The target is beta-lactamase inhibitor (BLIP) from Gallaecimonas.

Target sequence: MKRWILPFALMAALAGCSKVTLENYDKLSVGMKKADVEALLGKADSCGDAVLKAQSCQWKSGDKTITVQFLGDTVAVYSRAGF

Starting antibody, heavy-chain then light-chain variable domain, each numbered from its own first residue: VH: EVKLEESGGGLVQPGGSMKLSCAASGFTFGRFFMDWVRQSPEKGLEWVAEINTEADNYAIHYAESVKGRFTVSRDDSKSSVYLQMNSLRAEDTGIYYCSGNVFAYWGQGTLVTVSA VL: QVVLTQSPGIMSASPGEKVTITCSASSSVHAMYWFQQKPGTSPKLWIYSTSYLVSGVPARFRGSGSGTSYSLTISRMEAEDAATYYCQQLGSESVTFGGGTKLEIK

Modelled complex:
Amino acid sequence: MKRWILPFALMAALAGCSKVTLENYDKLSVGMKKADVEALLGKADSCGDAVLKAQSCQWKSGDKTITVQFLGDTVAVYSRAGF
Amino acid sequence: EVKLEESGGGLVQPGGSMKLSCAASGFTFGRFFMDWVRQSPEKGLEWVAEINTEADNYAIHYAESVKGRFTVSRDDSKSSVYLQMNSLRAEDTGIYYCSGNVFAYWGQGTLVTVSA
Amino acid sequence: QVVLTQSPGIMSASPGEKVTITCSASSSVHAMYWFQQKPGTSPKLWIYSTSYLVSGVPARFRGSGSGTSYSLTISRMEAEDAATYYCQQLGSESVTFGGGTKLEIK
Repeated sequence: MKRWILPFALMAALAGCSKVTLENYDKLSVGMKKADVEALLGKADSCGDAVLKAQSCQWKSGDKTITVQFLGDTVAVYSRAGF
Repeated sequence: EVKLEESGGGLVQPGGSMKLSCAASGFTFGRFFMDWVRQSPEKGLEWVAEINTEADNYAIHYAESVKGRFTVSRDDSKSSVYLQMNSLRAEDTGIYYCSGNVFAYWGQGTLVTVSA
Repeated sequence: QVVLTQSPGIMSASPGEKVTITCSASSSVHAMYWFQQKPGTSPKLWIYSTSYLVSGVPARFRGSGSGTSYSLTISRMEAEDAATYYCQQLGSESVTFGGGTKLEIK
């Protein structure tokens, strides 16, 4: 929550802090590579089984989720909930 | 902005041929398989054909109802997918959509009428 | 080939009512996809991978299910939700749609 005012360097030093944010969500795009999604959001918290053509993975922080459906290593669809 | 635009539909007699085109823009076309889906009042949405990417050796699948009569192809340099339809039958009548990104995007459709 | 059977084929709901549309598969599938279509427009992907709402879809929609039994639920019907809804499964060599459910507003 809150507030604030964590200095920028302190926020960066807490690399385990959640990257599940609207700012990072807004950087997602269709066609983006899975490696670039992971650079942005970190490793997914969970992924479903790859079902023939697609696999969906989730990143969670509290009630916030970002979901990305990949076709191979390429973002096909993404959405958010709890923001 | 993602856009898919189908073209090439029209009126054709049974036994005739027609080629549909779908032009795509606004996404990395070569990374996604593409599908043709048709719609009629009698059958609703009916999947027709799929063509995969270069990475999957352009693997193709057809609905049983069109095998041997329809050919799907793609040209990644033009961001386009095509459906060659031969030996057309009245039951092939419908609105034909192209769809991409695991069915996330659809064009507006092109009407094919096969009239005896 | 997997056959998808939607129920009901057509229904009406008043504003504020809960709506449930079901989709039964002839054999087990891994996930269900849902599309919304309004007259004169193309289908729109609405729910992907069983339960995830496409960006911009109102939170009153919910997708659920597993195996052979899946559903789309609207917690409180609104006039803009009147449309035809299709379920879909993705197979290794084919794609199958349900027959559709036409949802009307009273």

Every structure and every outcome below comes from a structure prediction model's judgment of the interface; nothing was measured in the lab.

The first mutant carries Y48S, in the light-chain framework, and S92F, in light-chain CDR-L3. It scores far below the starting design. In that design, light-chain Y48 is a busy residue: its side chain hydrogen-bonds to the backbone of target T67 and to target S79, and its ring lies against target T67, Q69, V77 and S79. Light-chain S92 only grazes target L52. The model finds no placement of the mutant that it trusts, so the new contacts can't be read. Serine is probably too small to replace the tyrosine's ring, but S92F changed too, and the two effects can't be separated. The starting design remains the one to beat.

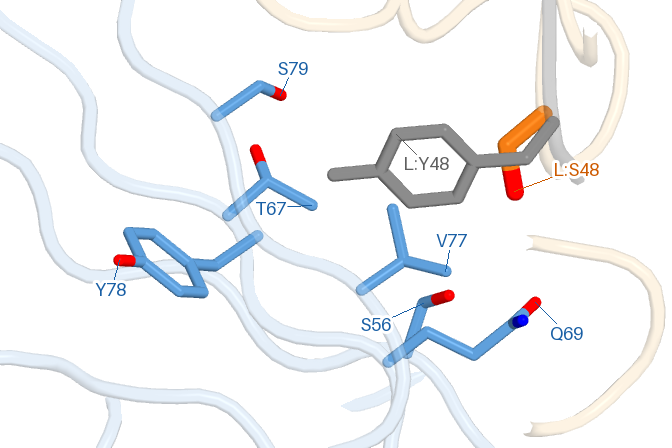
Light-chain Y48S, with the old side chain in gray, the new one in orange and target residues including T67, Q69, V77 and S79 in blue; the mutant is laid onto the earlier design's pose. Only one of the repeated predictions is pictured each time, with dashes for its possible hydrogen bonds; the description keeps to bonds found in a majority of the models.

Next come F32Y, in heavy-chain CDR-H1, and S49K, in light-chain CDR-L2. Together they are predicted to be very harmful to binding. Heavy-chain F32 starts out buried among target V30, G31, L71, T74, V75 and A76, a largely greasy patch. Light-chain S49 hydrogen-bonds to target S56 and Q69. With both changed, the model no longer commits to a docked arrangement. One plausible reason is that F32Y brings a polar hydroxyl into a nonpolar pocket, though the long, charged lysine could equally be to blame. The starting design stays in place.

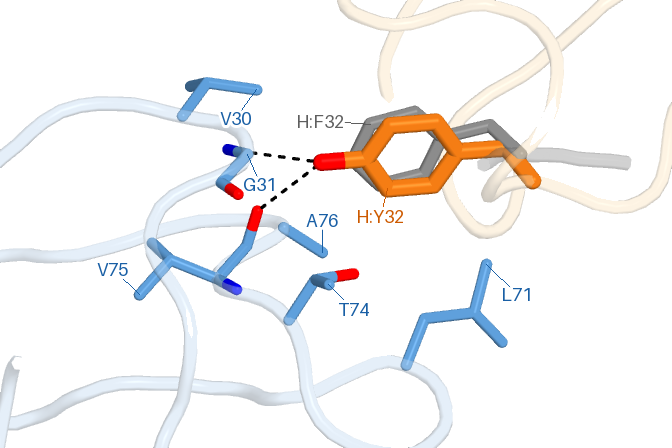
Heavy-chain F32Y beside target V30, G31, L71, T74, V75 and A76.

The next mutant pairs S49D, in light-chain CDR-L2, with G91I, in light-chain CDR-L3. It scores far below the best design so far, which is still the starting one. Light-chain S49 again gives up its hydrogen bonds to target S56 and Q69, while light-chain G91 had only brushed target L52 and K53. No trustworthy pose emerges, so what aspartate does there is unknown. Placing a negative charge where a small neutral side chain had been may be costly, but the bulk added by G91I is an equal suspect. Nothing is carried forward.

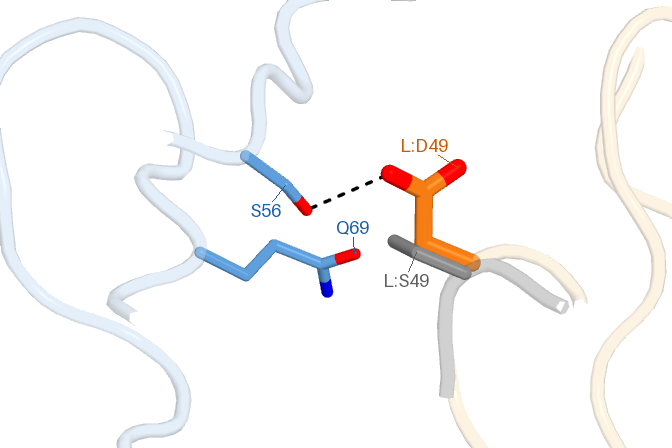
Light-chain S49D near target S56 and Q69.

D56E, in heavy-chain CDR-H2, is now combined with V54A, in light-chain CDR-L2. This mutant scores above the starting design and becomes the best design so far. Heavy-chain D56 had no steady contact with the target; E56 rests against target K53. Glutamate keeps the negative charge on a longer side chain, which probably helps it reach the positively charged lysine. Light-chain residue 54 touches target S79 only lightly, before and after. Light-chain L45, itself unchanged, now packs against target V77. Both mutations are kept, without knowing how they share the gain.

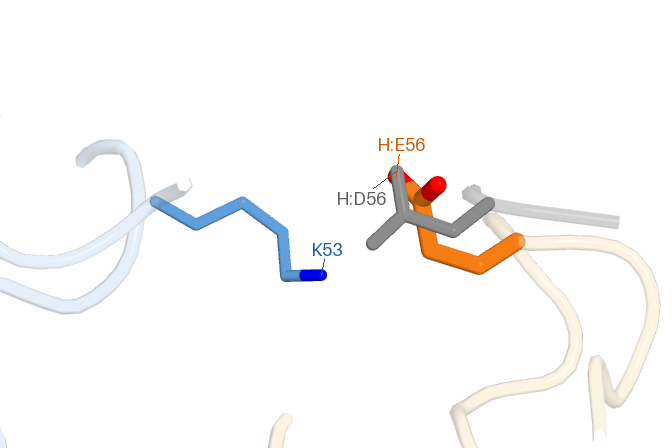
Heavy-chain D56E next to target K53.

On that background, the mutations are A31K, in light-chain CDR-L1, and S55D, in light-chain CDR-L2. The pair is predicted to diminish binding severely. Light-chain A31 had no steady partner on the target, and light-chain S55 made only light contact with target Y25, Y78 and S79. Both sites thus had little to lose, yet the model can't place the mutant with confidence. Two new charges of opposite sign arrive at once, and either might be the problem; the contacts don't say which. The best design so far is unchanged.

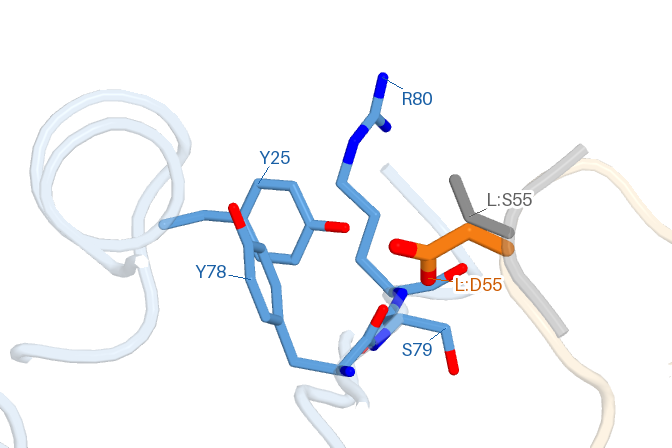
Light-chain S55D near target Y25, Y78, S79 and R80, with the mutant laid onto the earlier design's pose.

The next two mutations are A104Y, in heavy-chain CDR-H3, and Y52V, in light-chain CDR-L2. As a pair they are predicted to be harmless, scoring level with the best design so far. Heavy-chain Y104 packs on target V77, which A104 barely reached. Light-chain V52 keeps its contact with target T67 but loses those with S56 and Q58, as expected of a smaller side chain. Elsewhere, heavy-chain E50 forms a salt bridge with target K53, and heavy-chain N101 hydrogen-bonds to the backbone of target A76, while light-chain Y33 no longer packs on target Q69. Gains and losses may simply offset each other. With no improvement, neither mutation is kept.

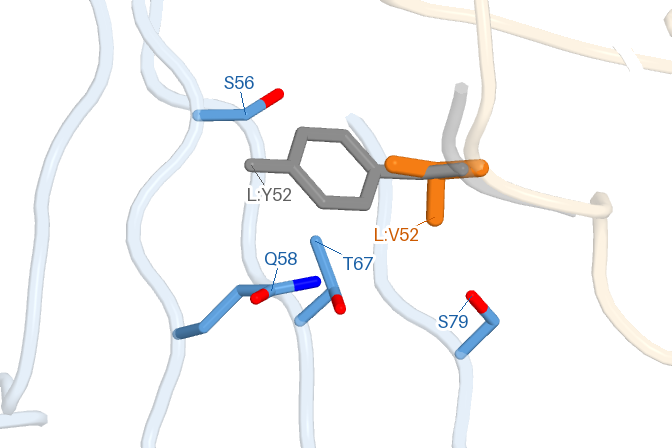
Light-chain Y52V with target S56, Q58, T67 and S79.

F32N and F33I are neighbors in heavy-chain CDR-H1. The mutant carrying both scores far below the best design so far. Here a pose can be read: N32 only skims target V30, whereas F32 had packed on V30, L71, T74, V75 and A76. I33 still packs on target L71, just as F33 did. The likeliest reason for the drop is therefore at position 32, where a small polar side chain replaces a large aromatic one, although F33I can't be cleared entirely. Both phenylalanines stay.

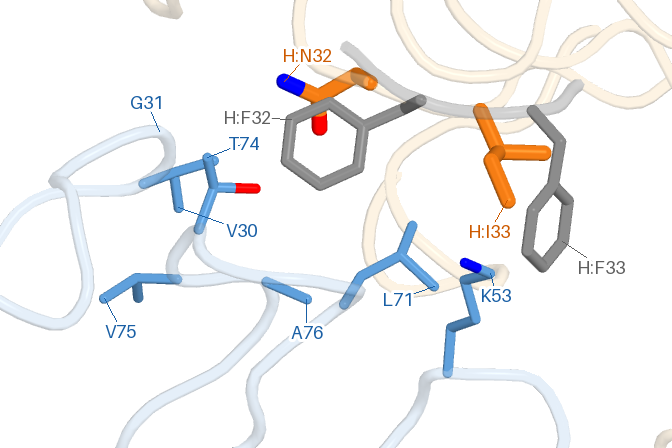
Heavy-chain F32N and F33I around target V30, L71, T74, V75 and A76.

N101V, in heavy-chain CDR-H3, is tested with A31Y, in light-chain CDR-L1. The pair is predicted to boost binding, and this mutant becomes the best design so far. Heavy-chain N101 had brushed target V30, A76 and V77; V101 packs properly on V30 and A76, a sensible match of nonpolar with nonpolar. Light-chain A31 had no steady contact, but Y31 hydrogen-bonds through its side chain to the backbone of target D49 and packs on target V51. Light-chain Y33 loses its packing on target Q69, evidently a tolerable cost. Both mutations carry forward together, so their shares of the credit remain unknown.

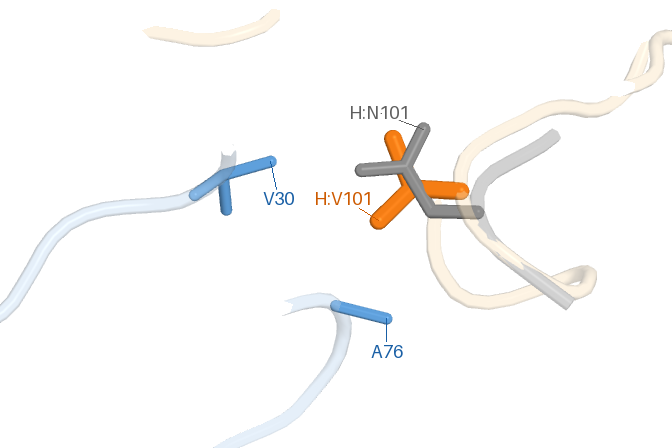
Heavy-chain N101V beside target V30 and A76.

The following mutant has Y33M, in light-chain CDR-L1, and S55N, in light-chain CDR-L2. It is predicted to be very harmful. Light-chain Y33 had been hydrogen-bonded to target Q69, and light-chain S55 was in light contact with target Y25, Y78 and S79. The docking is again too uncertain to interpret. Methionine has no hydroxyl with which to keep the bond to Q69, which may matter, but S55N could also contribute. The best design so far keeps Y33 and S55.

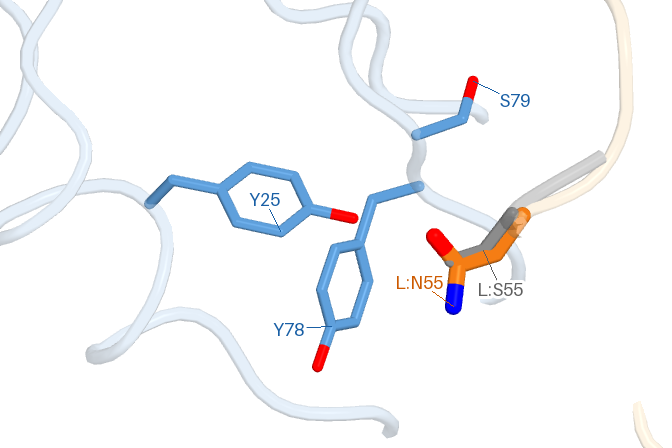
Light-chain S55N near target Y25, Y78 and S79.

Two heavy-chain residues change next: F32M in CDR-H1 and V101W in CDR-H3. This mutant scores below the best design so far, though not drastically. W101 spreads over target V30, G31, L71, T74 and A76, much of the surface that F32 had covered, and M32 is left with no steady contact. Heavy-chain Y105 also picks up packing on target V30. The large tryptophan has perhaps taken the place of residue 32 instead of adding to it. The pair is dropped, leaving F32 and V101.

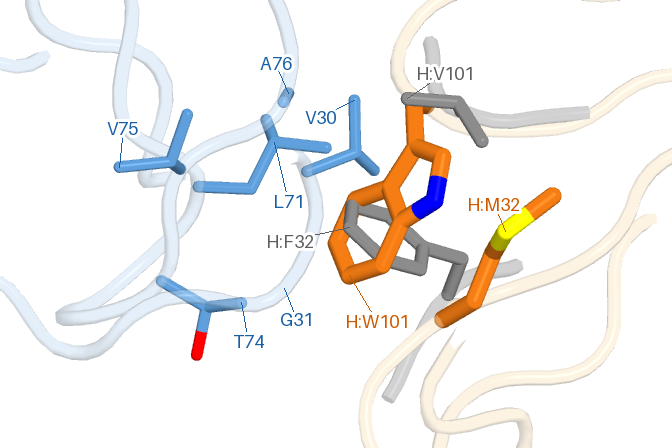
Heavy-chain F32M and V101W around target V30, G31, L71, T74, V75 and A76.

Y48Q, in the light-chain framework, now comes with L53Y, in light-chain CDR-L2. The mutant scores far below the best design so far. Light-chain Y48 had packed on target T67, Q69 and V77 and hydrogen-bonded to target S79. Light-chain L53 had hydrogen-bonded to S79 through its own backbone, not its side chain. The model offers no dependable pose for the replacement. Glutamine is polar but has no aromatic ring, so it may not fill the space tyrosine did; the bulkier residue at 53 could also disturb the fit. Neither mutation is retained.

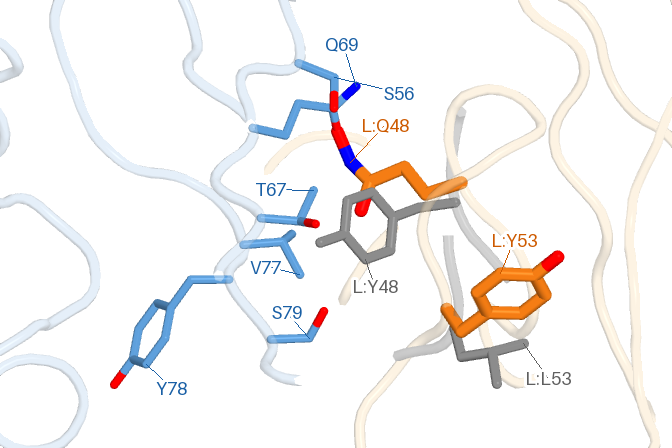
Light-chain Y48Q and L53Y with target T67, Q69, V77 and S79 among the residues shown.

The next pair is R31Y, in heavy-chain CDR-H1, and V102P, in heavy-chain CDR-H3. It is predicted to diminish binding greatly. The antibody settles in a different pose. Heavy-chain R31 had hydrogen-bonded to the backbone of target G31 and packed on target K33 and T74, despite sharing a positive charge with K33. Y31 instead packs on target G48, and its backbone hydrogen-bonds to target S56 and Q69. Heavy-chain V102 had packed on target L71; P102 lies against A76 and V77. Because the whole arrangement moves, the drop can't be pinned on one lost contact or one mutation. The earlier design is kept.

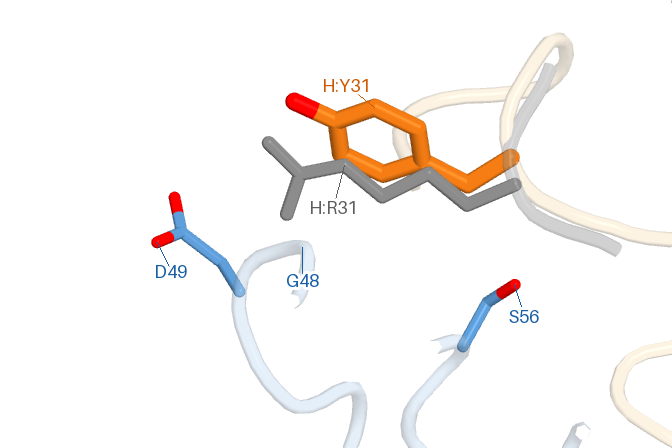
Heavy-chain R31Y near target G48, D49 and S56, with the old antibody laid onto the new pose.

R31K, in heavy-chain CDR-H1, is joined by S55R, in light-chain CDR-L2. This mutant scores above its predecessor and becomes the best design so far. Heavy-chain K31 keeps the positive charge and still packs on target T74, but gives up the hydrogen bond to the backbone of target G31 and the packing on K33. Light-chain R55 gains more visibly: it hydrogen-bonds to target Y78 and packs on Y78 and S79, which S55 had barely met. Heavy-chain E56 also packs on target K53. The longer arginine side chain may explain the improvement, but R31K was not tested apart from it. Both carry forward.

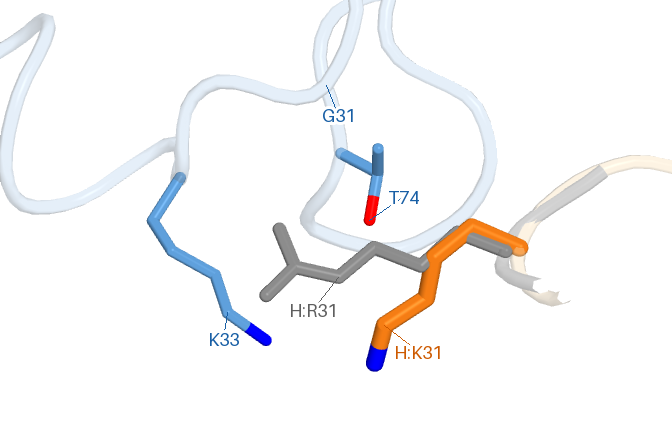
Heavy-chain R31K near target G31, K33 and T74.

F33Y, in heavy-chain CDR-H1, is paired with S92E, in light-chain CDR-L3. The combination is predicted to be helpful, and it supplies the new best design so far. Heavy-chain Y33 packs on target L71 just as F33 did, so the aromatic contact survives the added hydroxyl. Light-chain E92 now packs on target L52, where S92 had only light contact; its longer side chain probably extends its reach. Heavy-chain K31 also hydrogen-bonds to the backbone of target G31. These changes fit the gain without dividing it between the two mutations, and both are kept.

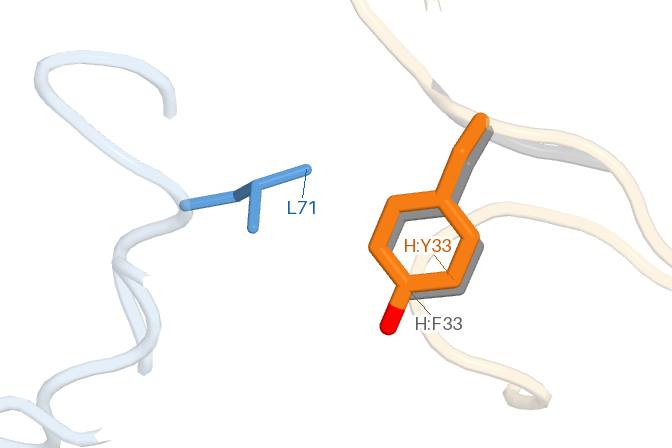
Heavy-chain F33Y beside target L71.

Both of the next mutations are in heavy-chain CDR-H3: V102I and A104V. The mutant scores below the best design so far. The contacts would not have suggested it: I102 keeps its packing on target L71 and adds A76, while V104 packs on target V77, which A104 barely touched. Extra nonpolar contact does not guarantee a better prediction, and the cause isn't visible here. Perhaps the added bulk strains the fit, but that is only a guess. V102 and A104 remain.

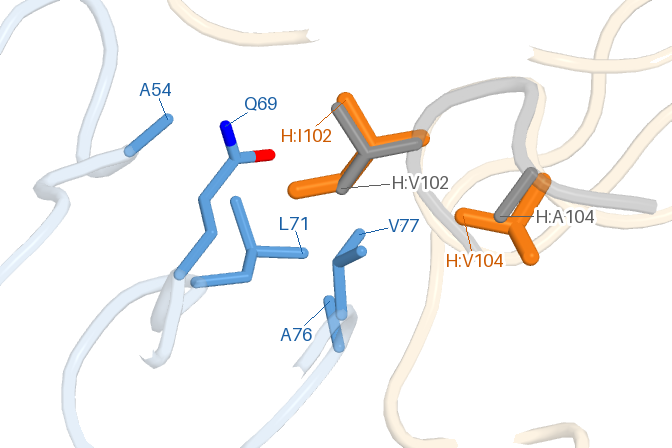
Heavy-chain V102I and A104V near target L71, A76 and V77, with A54 and Q69 also shown.

Y48Q, in the light-chain framework, is tried again, this time with R55F, in light-chain CDR-L2. The pair is predicted to be severely harmful. Light-chain Y48 had hydrogen-bonded to the backbone of target T67 and to target S79, and packed on T67, Q69 and V77. Light-chain R55 had hydrogen-bonded to the backbone of target Y78 and packed on Y78 and S79. The mutant has no pose firm enough to examine. Phenylalanine can't replace arginine's hydrogen bond with its side chain, and glutamine lacks tyrosine's ring, so either change could plausibly do damage. Y48 and R55 are kept.

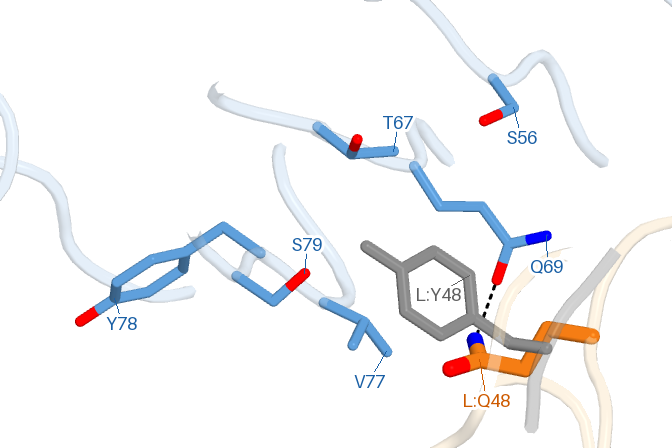
Light-chain Y48Q with target T67, Q69, V77 and S79 among the residues shown.

Light-chain CDR-L2 takes both of the next mutations, A54L and R55E. The mutant scores far below the best design so far. Yet E55 finds partners: it hydrogen-bonds to and packs on target Y25 and forms a salt bridge with target R80, as opposite charges should. Light-chain L54 makes only light contact with target V77 and S79. Meanwhile the R55 contacts with Y78 and S79 disappear, as do the hydrogen bond from heavy-chain K31 to the backbone of target G31, the packing of heavy-chain E56 on K53 and that of light-chain L45 on V77. These scattered losses may outweigh the new salt bridge, though they don't show which mutation causes them. The previous design holds its place.

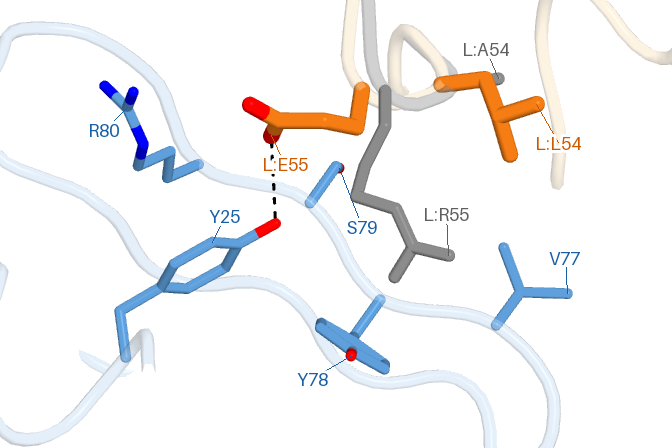
Light-chain A54L and R55E near target Y25, V77, Y78, S79 and R80.

Y31L, in light-chain CDR-L1, goes with L90I, in light-chain CDR-L3. Together they are predicted to be harmless, with a score about equal to that of the best design so far. Light-chain L31 still packs on target V51 but loses the hydrogen bond to the backbone of target D49 and the packing on D49. Light-chain residue 90 barely meets target L52 in either form. The nonpolar contact with V51 may be enough to hold the score level. Since nothing improves, Y31 and L90 stay.

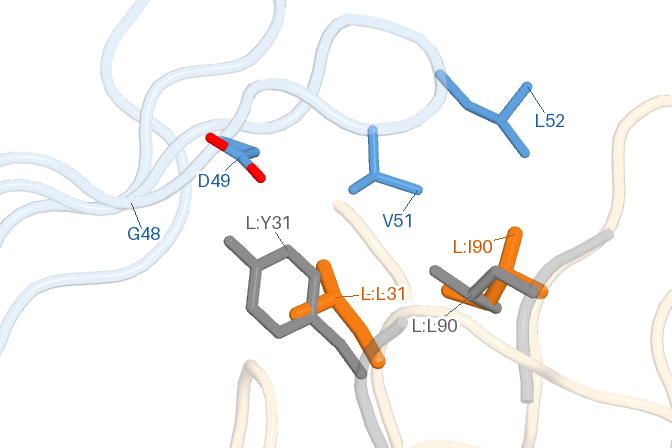
Light-chain Y31L and L90I near target G48, D49, V51 and L52.

The overall best is therefore the mutant that introduced heavy-chain F33Y and light-chain S92E. It carries heavy-chain R31K + F33Y + D56E + N101V and light-chain A31Y + V54A + S55R + S92E, and its predicted score is far above that of the starting design.

Final antibody, heavy-chain then light-chain variable domain: VH: EVKLEESGGGLVQPGGSMKLSCAASGFTFGKFYMDWVRQSPEKGLEWVAEINTEAENYAIHYAESVKGRFTVSRDDSKSSVYLQMNSLRAEDTGIYYCSGVVFAYWGQGTLVTVSA VL: QVVLTQSPGIMSASPGEKVTITCSASSSVHYMYWFQQKPGTSPKLWIYSTSYLARGVPARFRGSGSGTSYSLTISRMEAEDAATYYCQQLGEESVTFGGGTKLEIK

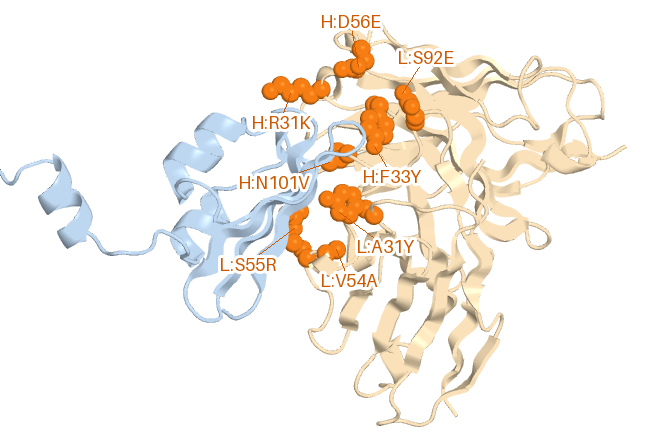
The whole final complex, with the target in pale blue, the antibody in pale orange and the side chains that differ from the starting design as orange spheres.

What does this target want from a binder? For the nonpolar patch formed by target V30, L71 and A76, the predictions favor an aromatic side chain at heavy-chain 32. Phenylalanine outscores every mutant with tyrosine, asparagine or methionine there, though each had a second mutation. Heavy-chain 33 should keep contact with target L71, and tyrosine is accepted there. At heavy-chain 101, modest, nonpolar valine suits V30 and A76; tryptophan came with a loss, but alongside F32M. Filling CDR-H3 further is not a reliable route to improvement.

On the light chain, Y48 looks like an anchor, joining ring packing with hydrogen bonds to T67 and S79. Every mutant without it falls far behind, always with a partner mutation. The predictions also favor keeping small, neutral S49 near target S56, and Y33 with its hydrogen bond to Q69, though the evidence for each comes from paired mutations. Position 52 seems more forgiving, since valine appears in a harmless pair.

At the edges, longer side chains can find useful partners. Glutamate at heavy-chain 56 suits the positive charge of target K53, and arginine at light-chain 55 suits Y78 and S79. Aspartate, asparagine, phenylalanine and glutamate at 55 all appear in mutants that score far lower. At light-chain 31, tyrosine or leucine can pack on V51, while lysine appears only in a poor pair. Heavy-chain 31 works with arginine or lysine, and tyrosine there accompanied a shifted pose.

The broader lesson is to protect the central aromatic contacts, extend reach at the rim, and avoid placing charge or bulk at close-fitting positions. A new contact, even a salt bridge, is worth having only if the rest of the interface holds. These remain predicted preferences, and because mutations were tested in pairs, testing them singly would be the natural next step.